# Substitutions in a minibinder against ribosomal-protein-alanine N-acetyltransferase

The surface this binder covers on bacterial ribosomal-protein-alanine N-acetyltransferase is a patch of helices and loops, where leucine, phenylalanine and tryptophan lie alongside several lysines, an arginine and a glutamate. The binder is a helical miniprotein of 67 residues. All structures and binding outcomes here are computed, not measured.

Target sequence: MNIQIETERLILKNYNEEDLQNICSLKSEPLVWKFSTKVATAKIEDAEIALSRILKNYSENKCDFQGLFLKSTGEYIGEAGILSFNKDNNRVVLGYNLLPKYWGNNYTTEITKALIKYLFEIEKVERIEALVGSGNEASKRVLEKSGFIQEGLLRSFAYINNKFVNVYYYGIIKDDYFDLGINYSVS

Starting binder sequence: SKAMNMGELFDKLYANRGMSLEELIQIVLDSFEAYKEAYGDDEDLDDDEYEEMFIEVAKEIKEEADQ

Modelled complex:
């Protein structure tokens, strides 16, 4: 997945070798990882490992996170992208992680809607999924505003912050999107 | 007062972790009031969900500091 997506305020594009410090800054933010199985790390070596994986995945035409930037300033604000692509079932998983400095501006919803549009209209996928750790109400709201439907609660699904927690399963399907596109403003 | 972004709010809560829990929560409430004054009451913004999250973050910071 080597696409550049532009929205009103944002550019989503592949990371490159110059993004090492951007990735390190994101990984170092405890709030970003509060509801994740990953933990915050300030170690540059962990950012190097992540960037190497991402660049290798790009070279093998595999999905991974892309960098998210403000159009107006060029500032890095986080990442978003396709975490997995199940080709046999034409199904993808989305993810996003934004720096806390940029929260509360609807940037996550803006890029999520653009990814949904790309995936249904260009990649022609059947289904898009996202997983949300229990307590992450802001992420649940982003998905709901983007047209996702909560489909289930996966009990004791993940180990987060020294305890087993429930995870919410969200999905949106092709038919939902094309009906929403007719009946809802999805810009 | 100036509106802080949410990264700055986190740093302020952590830096003031010696305060009482009530004082930390008041920092959160004041920050989101200032945020709404600076950016208006745009219902498309997710500030209510973040305010609730930061109240829990303040509790977690205080619990850790009191260990």
């Amino acid at each position: 997945m080597n696409i550049q997506i532009e929205t009103e305020r944002l550019i989503l594009k592949n990371y490159n070798e110059e993004d090492l410090q951007n990735i390190c800054s994101l990984k170092s933010e405890p709030l970003v990882w509060k509801f994740s199985t990953k933990v915050a790390t300030a170690k540059i070596e962990d950012a190097e490992i992540a960037l190497s994986r991402i660049l290798k995945n790009y070279s093998e035409n595999k999905c991974d996170f892309q960098g998210l930037f403000l159009k107006s300033t060029g500032e890095y604000i986080g990442e978003a992208g396709i975490l997995s692509f199940n080709k046999d079932n034409n199904r993808v998983v989305l993810g996003y992680n934004l720096l806390p400095k940029y929260w509360g501006n609807n940037y996550t919803t803006e890029i999520t809607k653009a990814l949904i549009k790309y995936l249904f209209e260009i990649e022609k996928v059947e289904r898009i999924e996202a997983l949300v750790g229990s307590g992450n109400e802001a992420s649940k709201r982003v998905l709901e505003k983007s047209g996702f439907i909560q489909e289930g609660l996966l009990r004791s699904f993940a180990y987060i912050n020294n305890k087993f927690v429930n995870v919410y399963y969200y999905g949106i399907i092709k038919d939902d999107y094309f009906d929403l596109g007719i009946n809802y403003s999805v810009s | 007062s100036k509106a802080m972004n949410m990264g700055e709010l986190f740093d302020k809560l952590y830096a003031n972790r010696g305060m009482s829990l009530e004082e930390l929560i008041q920092i959160v409430l004041d920050s989101f009031e200032a945020y709404k004054e600076a950016y208006g009451d745009d219902e498309d913004l997710d500030d209510d969900e973040y305010e609730e999250m930061f109240i829990e973050v303040a509790k977690e910071i205080k619990e850790e500091a009191d260990q």

Each round makes one substitution in the best design so far and is compared with that design.

## Round 1: E49→V

Binder E49, in helix 3, rests against target E137, A138 and R141. The predicted outcome of E49→V for engagement of the target is an improvement, and it is carried forward.

Valine keeps E137 and A138 but leaves R141, while binder M53 loses touch with target K34 and F35. A small nonpolar group probably suits A138, and it removes a negative charge beside E137.

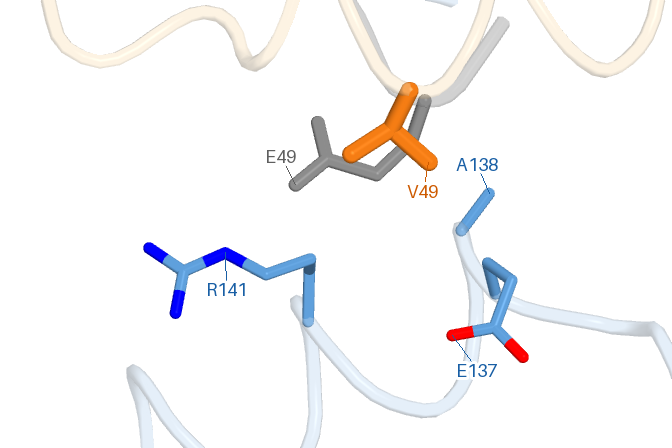
E49→V beside target E137, A138 and R141, with the old side chain gray, the new one orange and target residues blue. Dashes in these pictures mark polar contacts in a single prediction; some don't hold up in repeat predictions, and the text doesn't count them.

## Round 2: M53→V

Binder M53, a turn further along helix 3, lies against target W103. The binder with M53→V is predicted to underperform the best design so far by a wide margin.

No reliable bound arrangement emerges, so there are no new contacts to read. Valine may be too short to reach the tryptophan, and its β-branched shape is less comfortable in a helix.

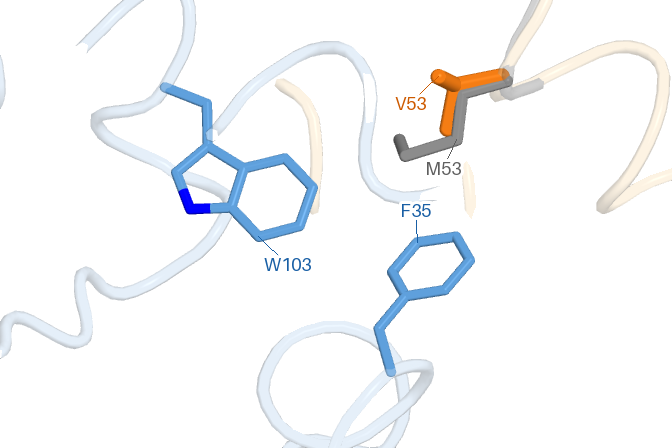
M53→V laid onto the earlier design's pose, with target F35 and W103.

## Round 3: V57→T

Binder V57, also in helix 3, touches target L31 and K34. With V57→T, modelled affinity holds about steady, and valine stays.

Threonine has nearly the same shape but trades that packing for a hydrogen bond to K34. The polar interaction may roughly repay the lost nonpolar contact.

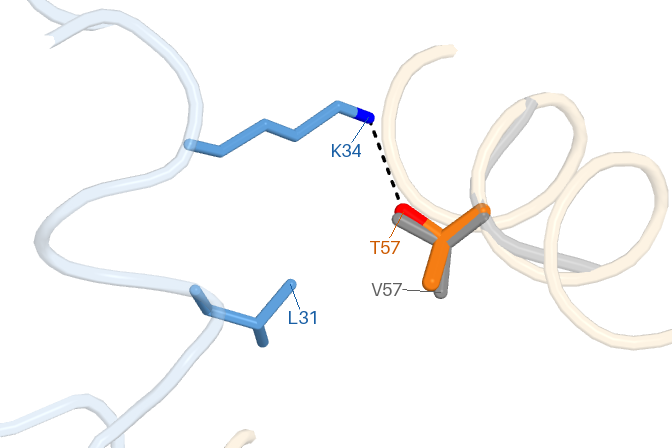
V57→T with target L31 and K34.

## Round 4: N5→T

Binder N5 sits in the loop before helix 1, against target K101. The computed outcome of N5→T is a large loss of binding.

The variant cannot be placed on the target with confidence. Threonine might change the local backbone preference, but no contacts are available to explain the result.

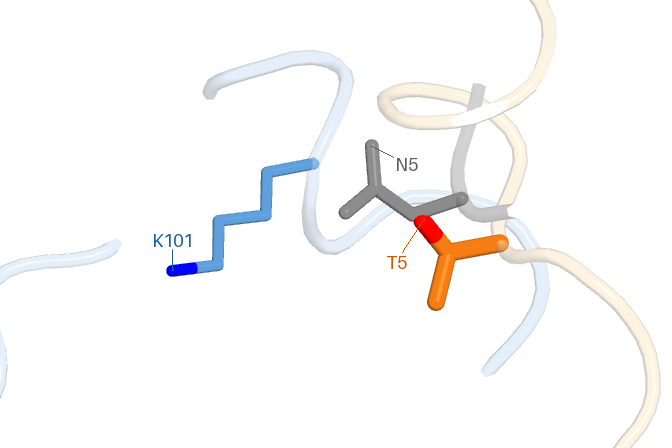
N5→T with target K101.

## Round 5: Y35→R

Binder Y35, in helix 2, hydrogen bonds to the backbone of target G104. Put simply, Y35→R is expected to make this binder stick much more tightly, and it is kept.

Arginine preserves that bond. Elsewhere, binder L45 now meets G104, and binder D48 forms a salt bridge with target R141. A flexible hydrogen bond donor may reach the target backbone while letting these other residues settle closer.

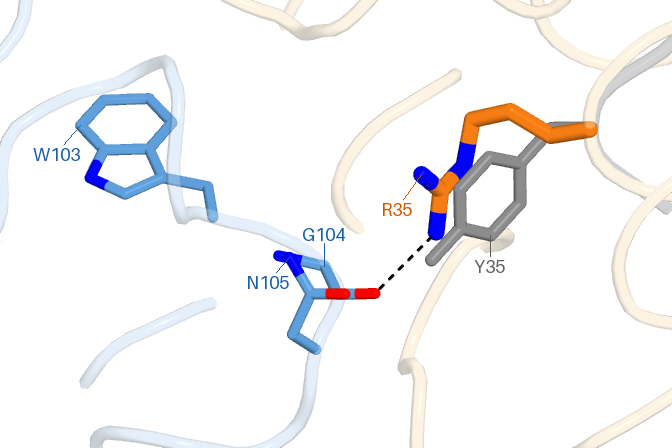
Y35→R with target W103, G104 and N105.

## Round 6: M6→S

Binder M6, in helix 1, leans on target W103. When it comes to M6→S, predicted binding gets far worse.

Serine hydrogen bonds to the W103 backbone, and the binder shifts. Its F10 moves from target P30 and L31 to P100 and K101, its D11 pairs with K101, and its N5 loses that lysine. The new contacts apparently cannot replace a long nonpolar side chain against tryptophan.

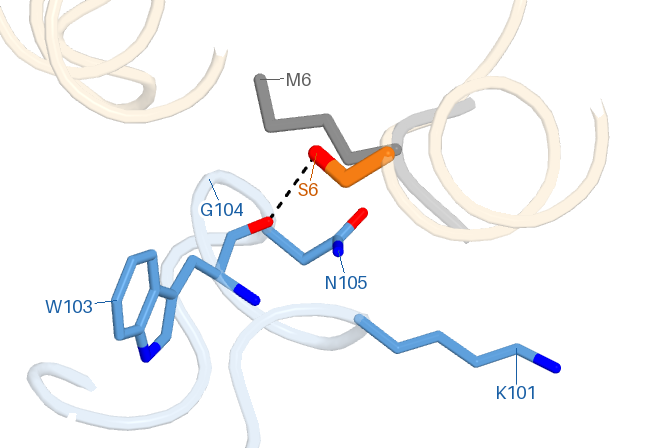
M6→S with target K101, W103, G104 and N105, the old binder laid onto the new pose.

## Round 7: F10→G

Binder F10, in helix 1, covers target P30 and L31. For modelled engagement of the target, the outcome of F10→G is an improvement, so glycine is carried forward.

G10 only grazes L31, but binder G7 gains a backbone-to-backbone hydrogen bond with target P100, and binder R35 now packs against target G104. Glycine usually costs helix stability, so the likely benefit is that removing the ring lets the backbone approach the target.

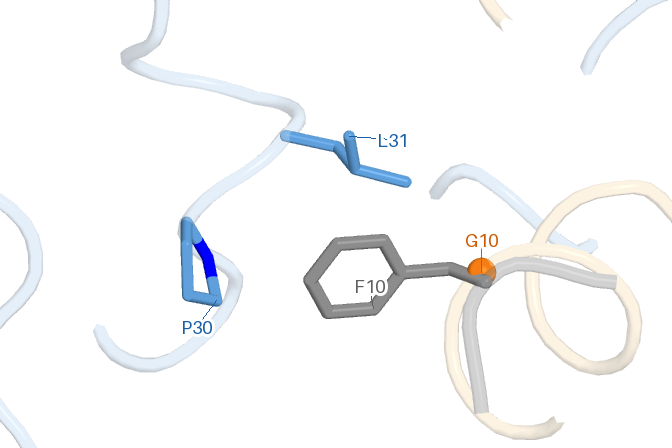
F10→G with target P30 and L31.

## Round 8: D44→L

Binder D44, in the loop before helix 3, hydrogen bonds through its backbone to target K145. The binder with D44→L underperforms the best design so far in the prediction.

Leucine hardly reaches K145, and binder R35 and Y50 both lose their packing against target G104. Because the original bond uses the backbone, aspartate may help indirectly, by shaping the loop or complementing nearby positive charge.

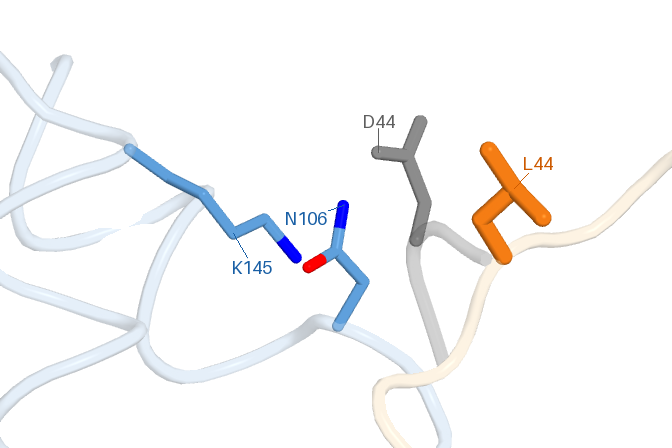
D44→L with target N106 and K145.

## Round 9: L45→F

Binder L45, in the same loop, fits against target G104 and N105. The binder is modified through L45→F, and its computed affinity falls.

Phenylalanine touches the same residues, but binder R35 stops packing against G104. The larger, stiffer ring may crowd a spot that leucine already fills.

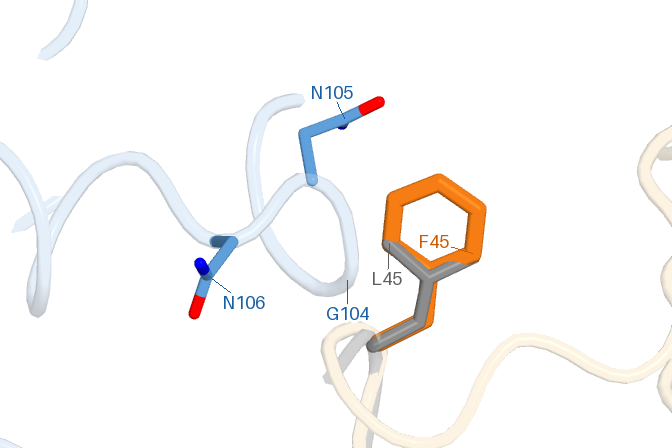
L45→F with target G104, N105 and N106.

## Round 10: D66→E

Binder D66, near the end of helix 3, has no persistent contact with the target. The outcome of D66→E is no real change in predicted binding, and aspartate stays.

Glutamate finds no lasting partner either. That seems reasonable for a substitution that preserves charge away from the interface.

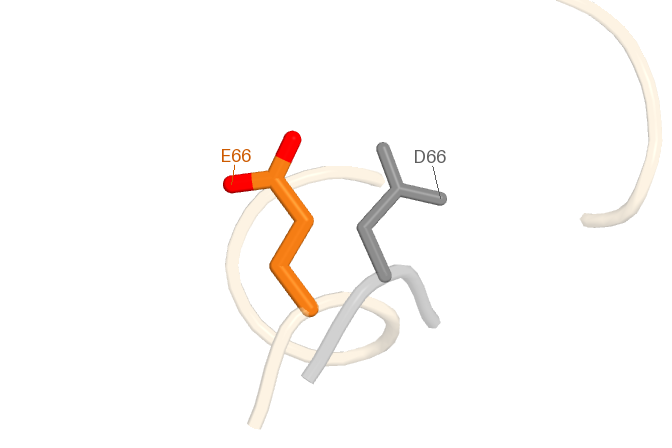
D66→E, with no target residue close enough to draw.

## Round 11: D48→Y

Binder D48, in helix 3, forms a salt bridge with target R141. In short, D48→Y is predicted to make the binder stick less tightly.

Tyrosine merely brushes R141. Binder D44 gains hydrogen bonding to target N106, but binder R35, L45 and Y50 all lose packing against target G104. The missing charge pair and the looser fit probably both contribute.

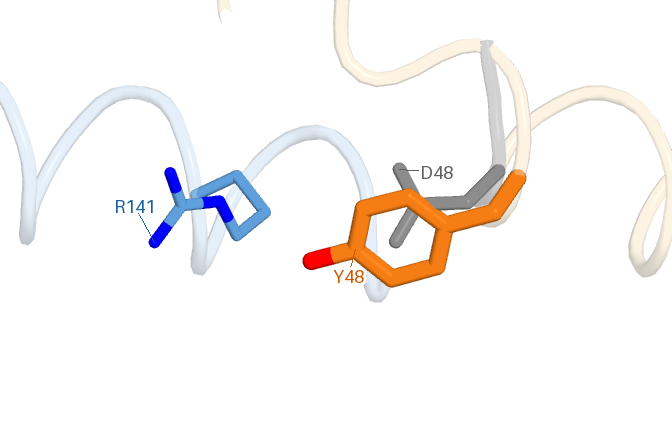
D48→Y with target R141.

## Round 12: D46→W

Binder loop residue D46 lies against target R141 and K145 and forms salt bridges with them. As for D46→W, modelled binding gets much worse.

Tryptophan makes no lasting target contact. Binder G7 loses its bond to target P100, and binder R35 and L45 lose packing against target G104. Binder V49 and M53 pick up target R141 and K34, respectively, but that seems a poor trade for a carboxylate serving this basic patch.

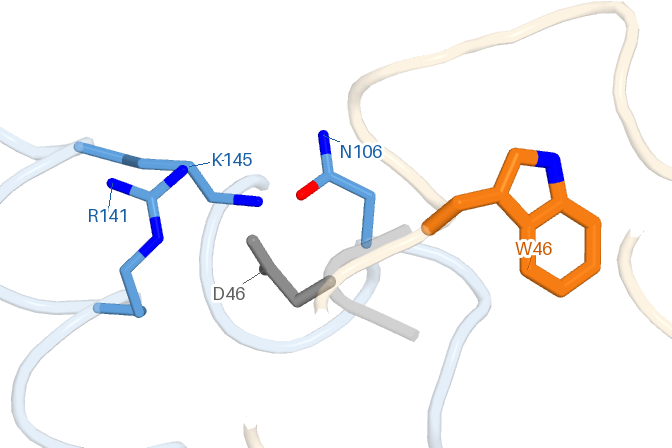
D46→W with target N106, R141 and K145.

## Round 13: F54→P

Binder F54, in the middle of helix 3, presses against target L31 and W103. The predicted outcome of F54→P for engagement of the target is a large loss.

The variant has no dependable docked position. Proline removes the aromatic ring and lacks the backbone NH that a helix needs, so either lost packing or a distorted helix could be responsible.

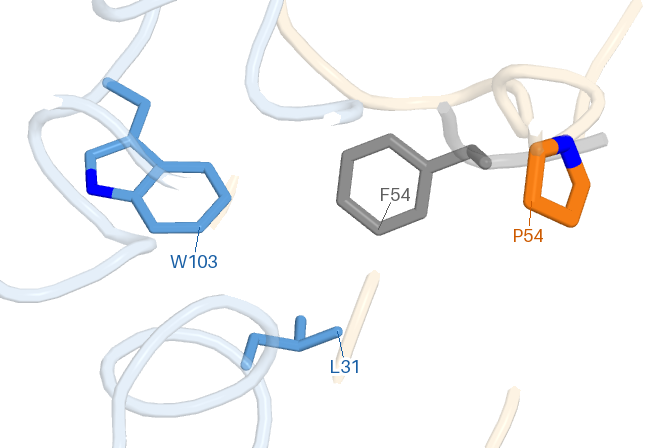
F54→P laid onto the earlier design's pose, with target L31 and W103.

## Round 14: V49→N

Binder V49 sits against target E137 and A138. The binder with V49→N is computed to fall far short of the best design so far.

Asparagine touches E137 and R141 but leaves A138. Binder D48 loses its salt bridge, binder R35 and L45 lose packing against target G104, and binder E52 comes near the like-charged E137. Binder Y14 gains contacts with target P30 and K34 without rescuing the result. Since valine outranks both glutamate and asparagine, this position seems to prefer a compact nonpolar group.

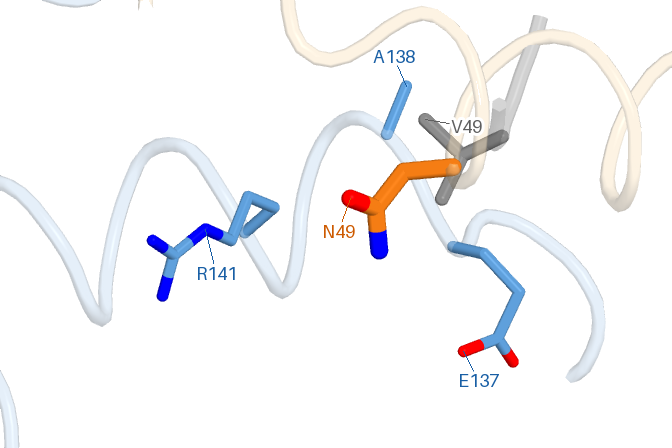
V49→N with target E137, A138 and R141.

## Round 15: N5→Y

Binder N5 still rests against target K101. With N5→Y in place, expected affinity falls sharply.

Tyrosine also contacts K101, but the bond from binder G7 to target P100 disappears, as does the packing of binder R35 against target G104. The bulky ring may hold the start of helix 1 away from the surface.

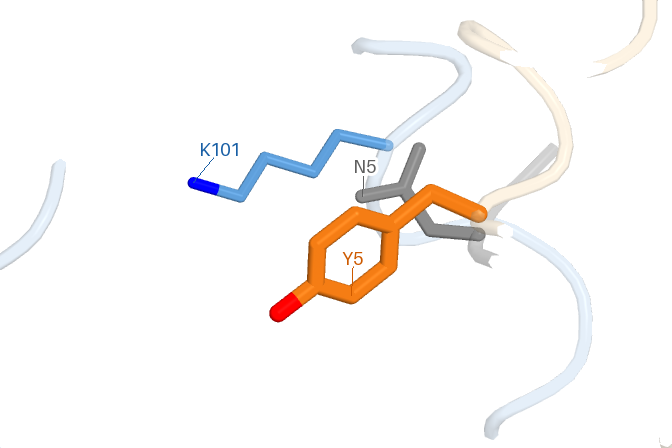
N5→Y with target K101.

## Round 16: M53→F

In the best design so far, binder M53 touches target F35 and W103. The modelled outcome of M53→F is no real change in binding, so methionine stays.

Phenylalanine keeps those partners and adds target L31 and K34, with no evident benefit from the wider contact. Taken with the valine variant, this suggests the position needs nonpolar reach, which either a long chain or a ring can supply.

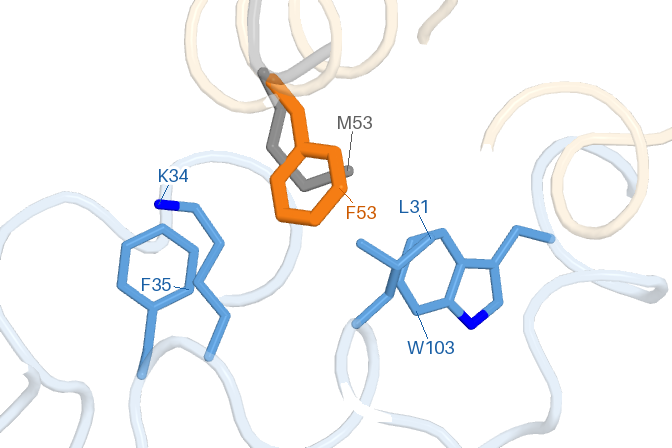
M53→F with target L31, K34, F35 and W103.

## Round 17: N5→T

Binder N5, against target K101, is again replaced by threonine, now in a design carrying R35 and G10. Put simply, N5→T is predicted to leave the binder sticking about as before, and asparagine stays.

Threonine keeps the K101 contact, while binder Y50 loses target G104. The same substitution brings a large predicted loss in round 4, so the background appears to matter. Y35→R and F10→G may steady the interface enough to tolerate it, though their contributions cannot be separated.

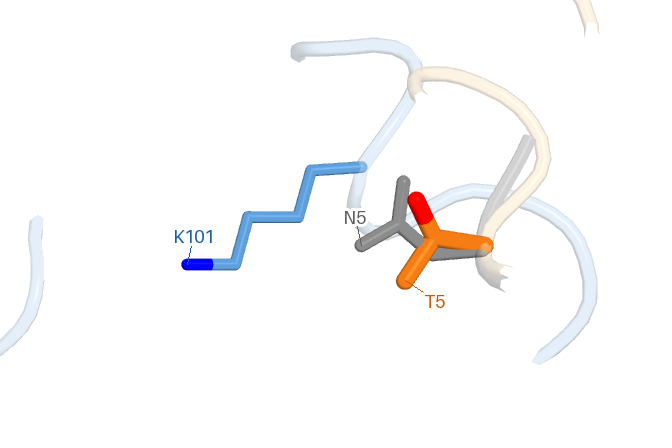
N5→T beside target K101.

## Round 18: R35→P

Binder R35 nestles against target G104 and hydrogen bonds to its backbone. When it comes to R35→P, computed binding gets far worse.

No convincing complex is predicted. Proline cannot donate a hydrogen bond as tyrosine and arginine can, and it probably disturbs helix 2 as well.

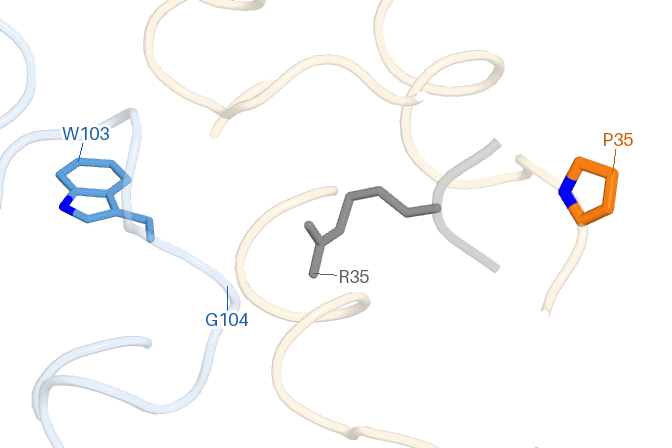
R35→P laid onto the earlier design's pose, with target W103 and G104.

## The design with E49→V, Y35→R and F10→G

The best design overall carries these three substitutions. Its predicted binding is far better than that of the starting design, and its interface is modelled with confidence.

Final binder sequence: SKAMNMGELGDKLYANRGMSLEELIQIVLDSFEARKEAYGDDEDLDDDVYEEMFIEVAKEIKEEADQ

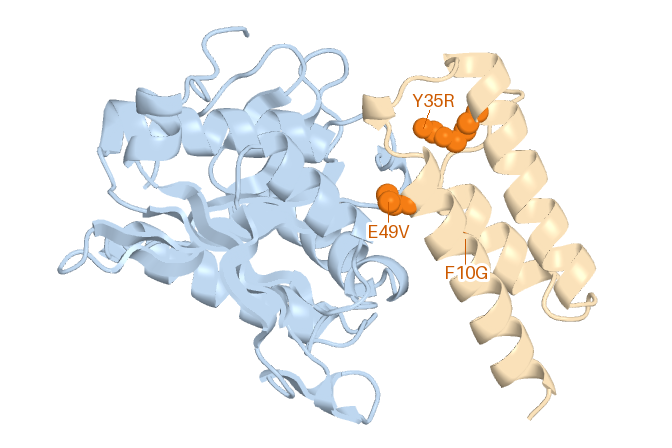
The whole final complex, with the target pale blue, the binder pale orange and the side chains that differ from the start as orange spheres.

## What this target wants from a binder

The predictions favor substantial nonpolar side chains over target L31, F35 and W103, supplied by binder M6, M53 and F54. Phenylalanine serves about as well at binder position 53. Nearby, binder V57 tolerates threonine, and binder E60 pairs with target K34, although that pairing is untested.

At target R141 and K145, they favor acidic partners, especially binder D46, supported by D48. Beside target E137 and A138, the preference switches to a compact nonpolar residue, binder V49.

Along the target stretch from P100 to N105, close fit appears to matter more than bulk. The favored binder has arginine at 35 to bond with the target backbone, leucine at 45, aspartate at the adjoining 44, and glycine at 10, which seems to let its G7 reach target P100. Asparagine is the safest choice at binder position 5, where tolerance of threonine depends on the rest of the design.

The predictions argue against serine at binder position 6, valine at 53, the polar residues tried at 49, aromatic rings at 5, 45, 46 and 48, leucine at 44, and proline at the helical positions 35 and 54.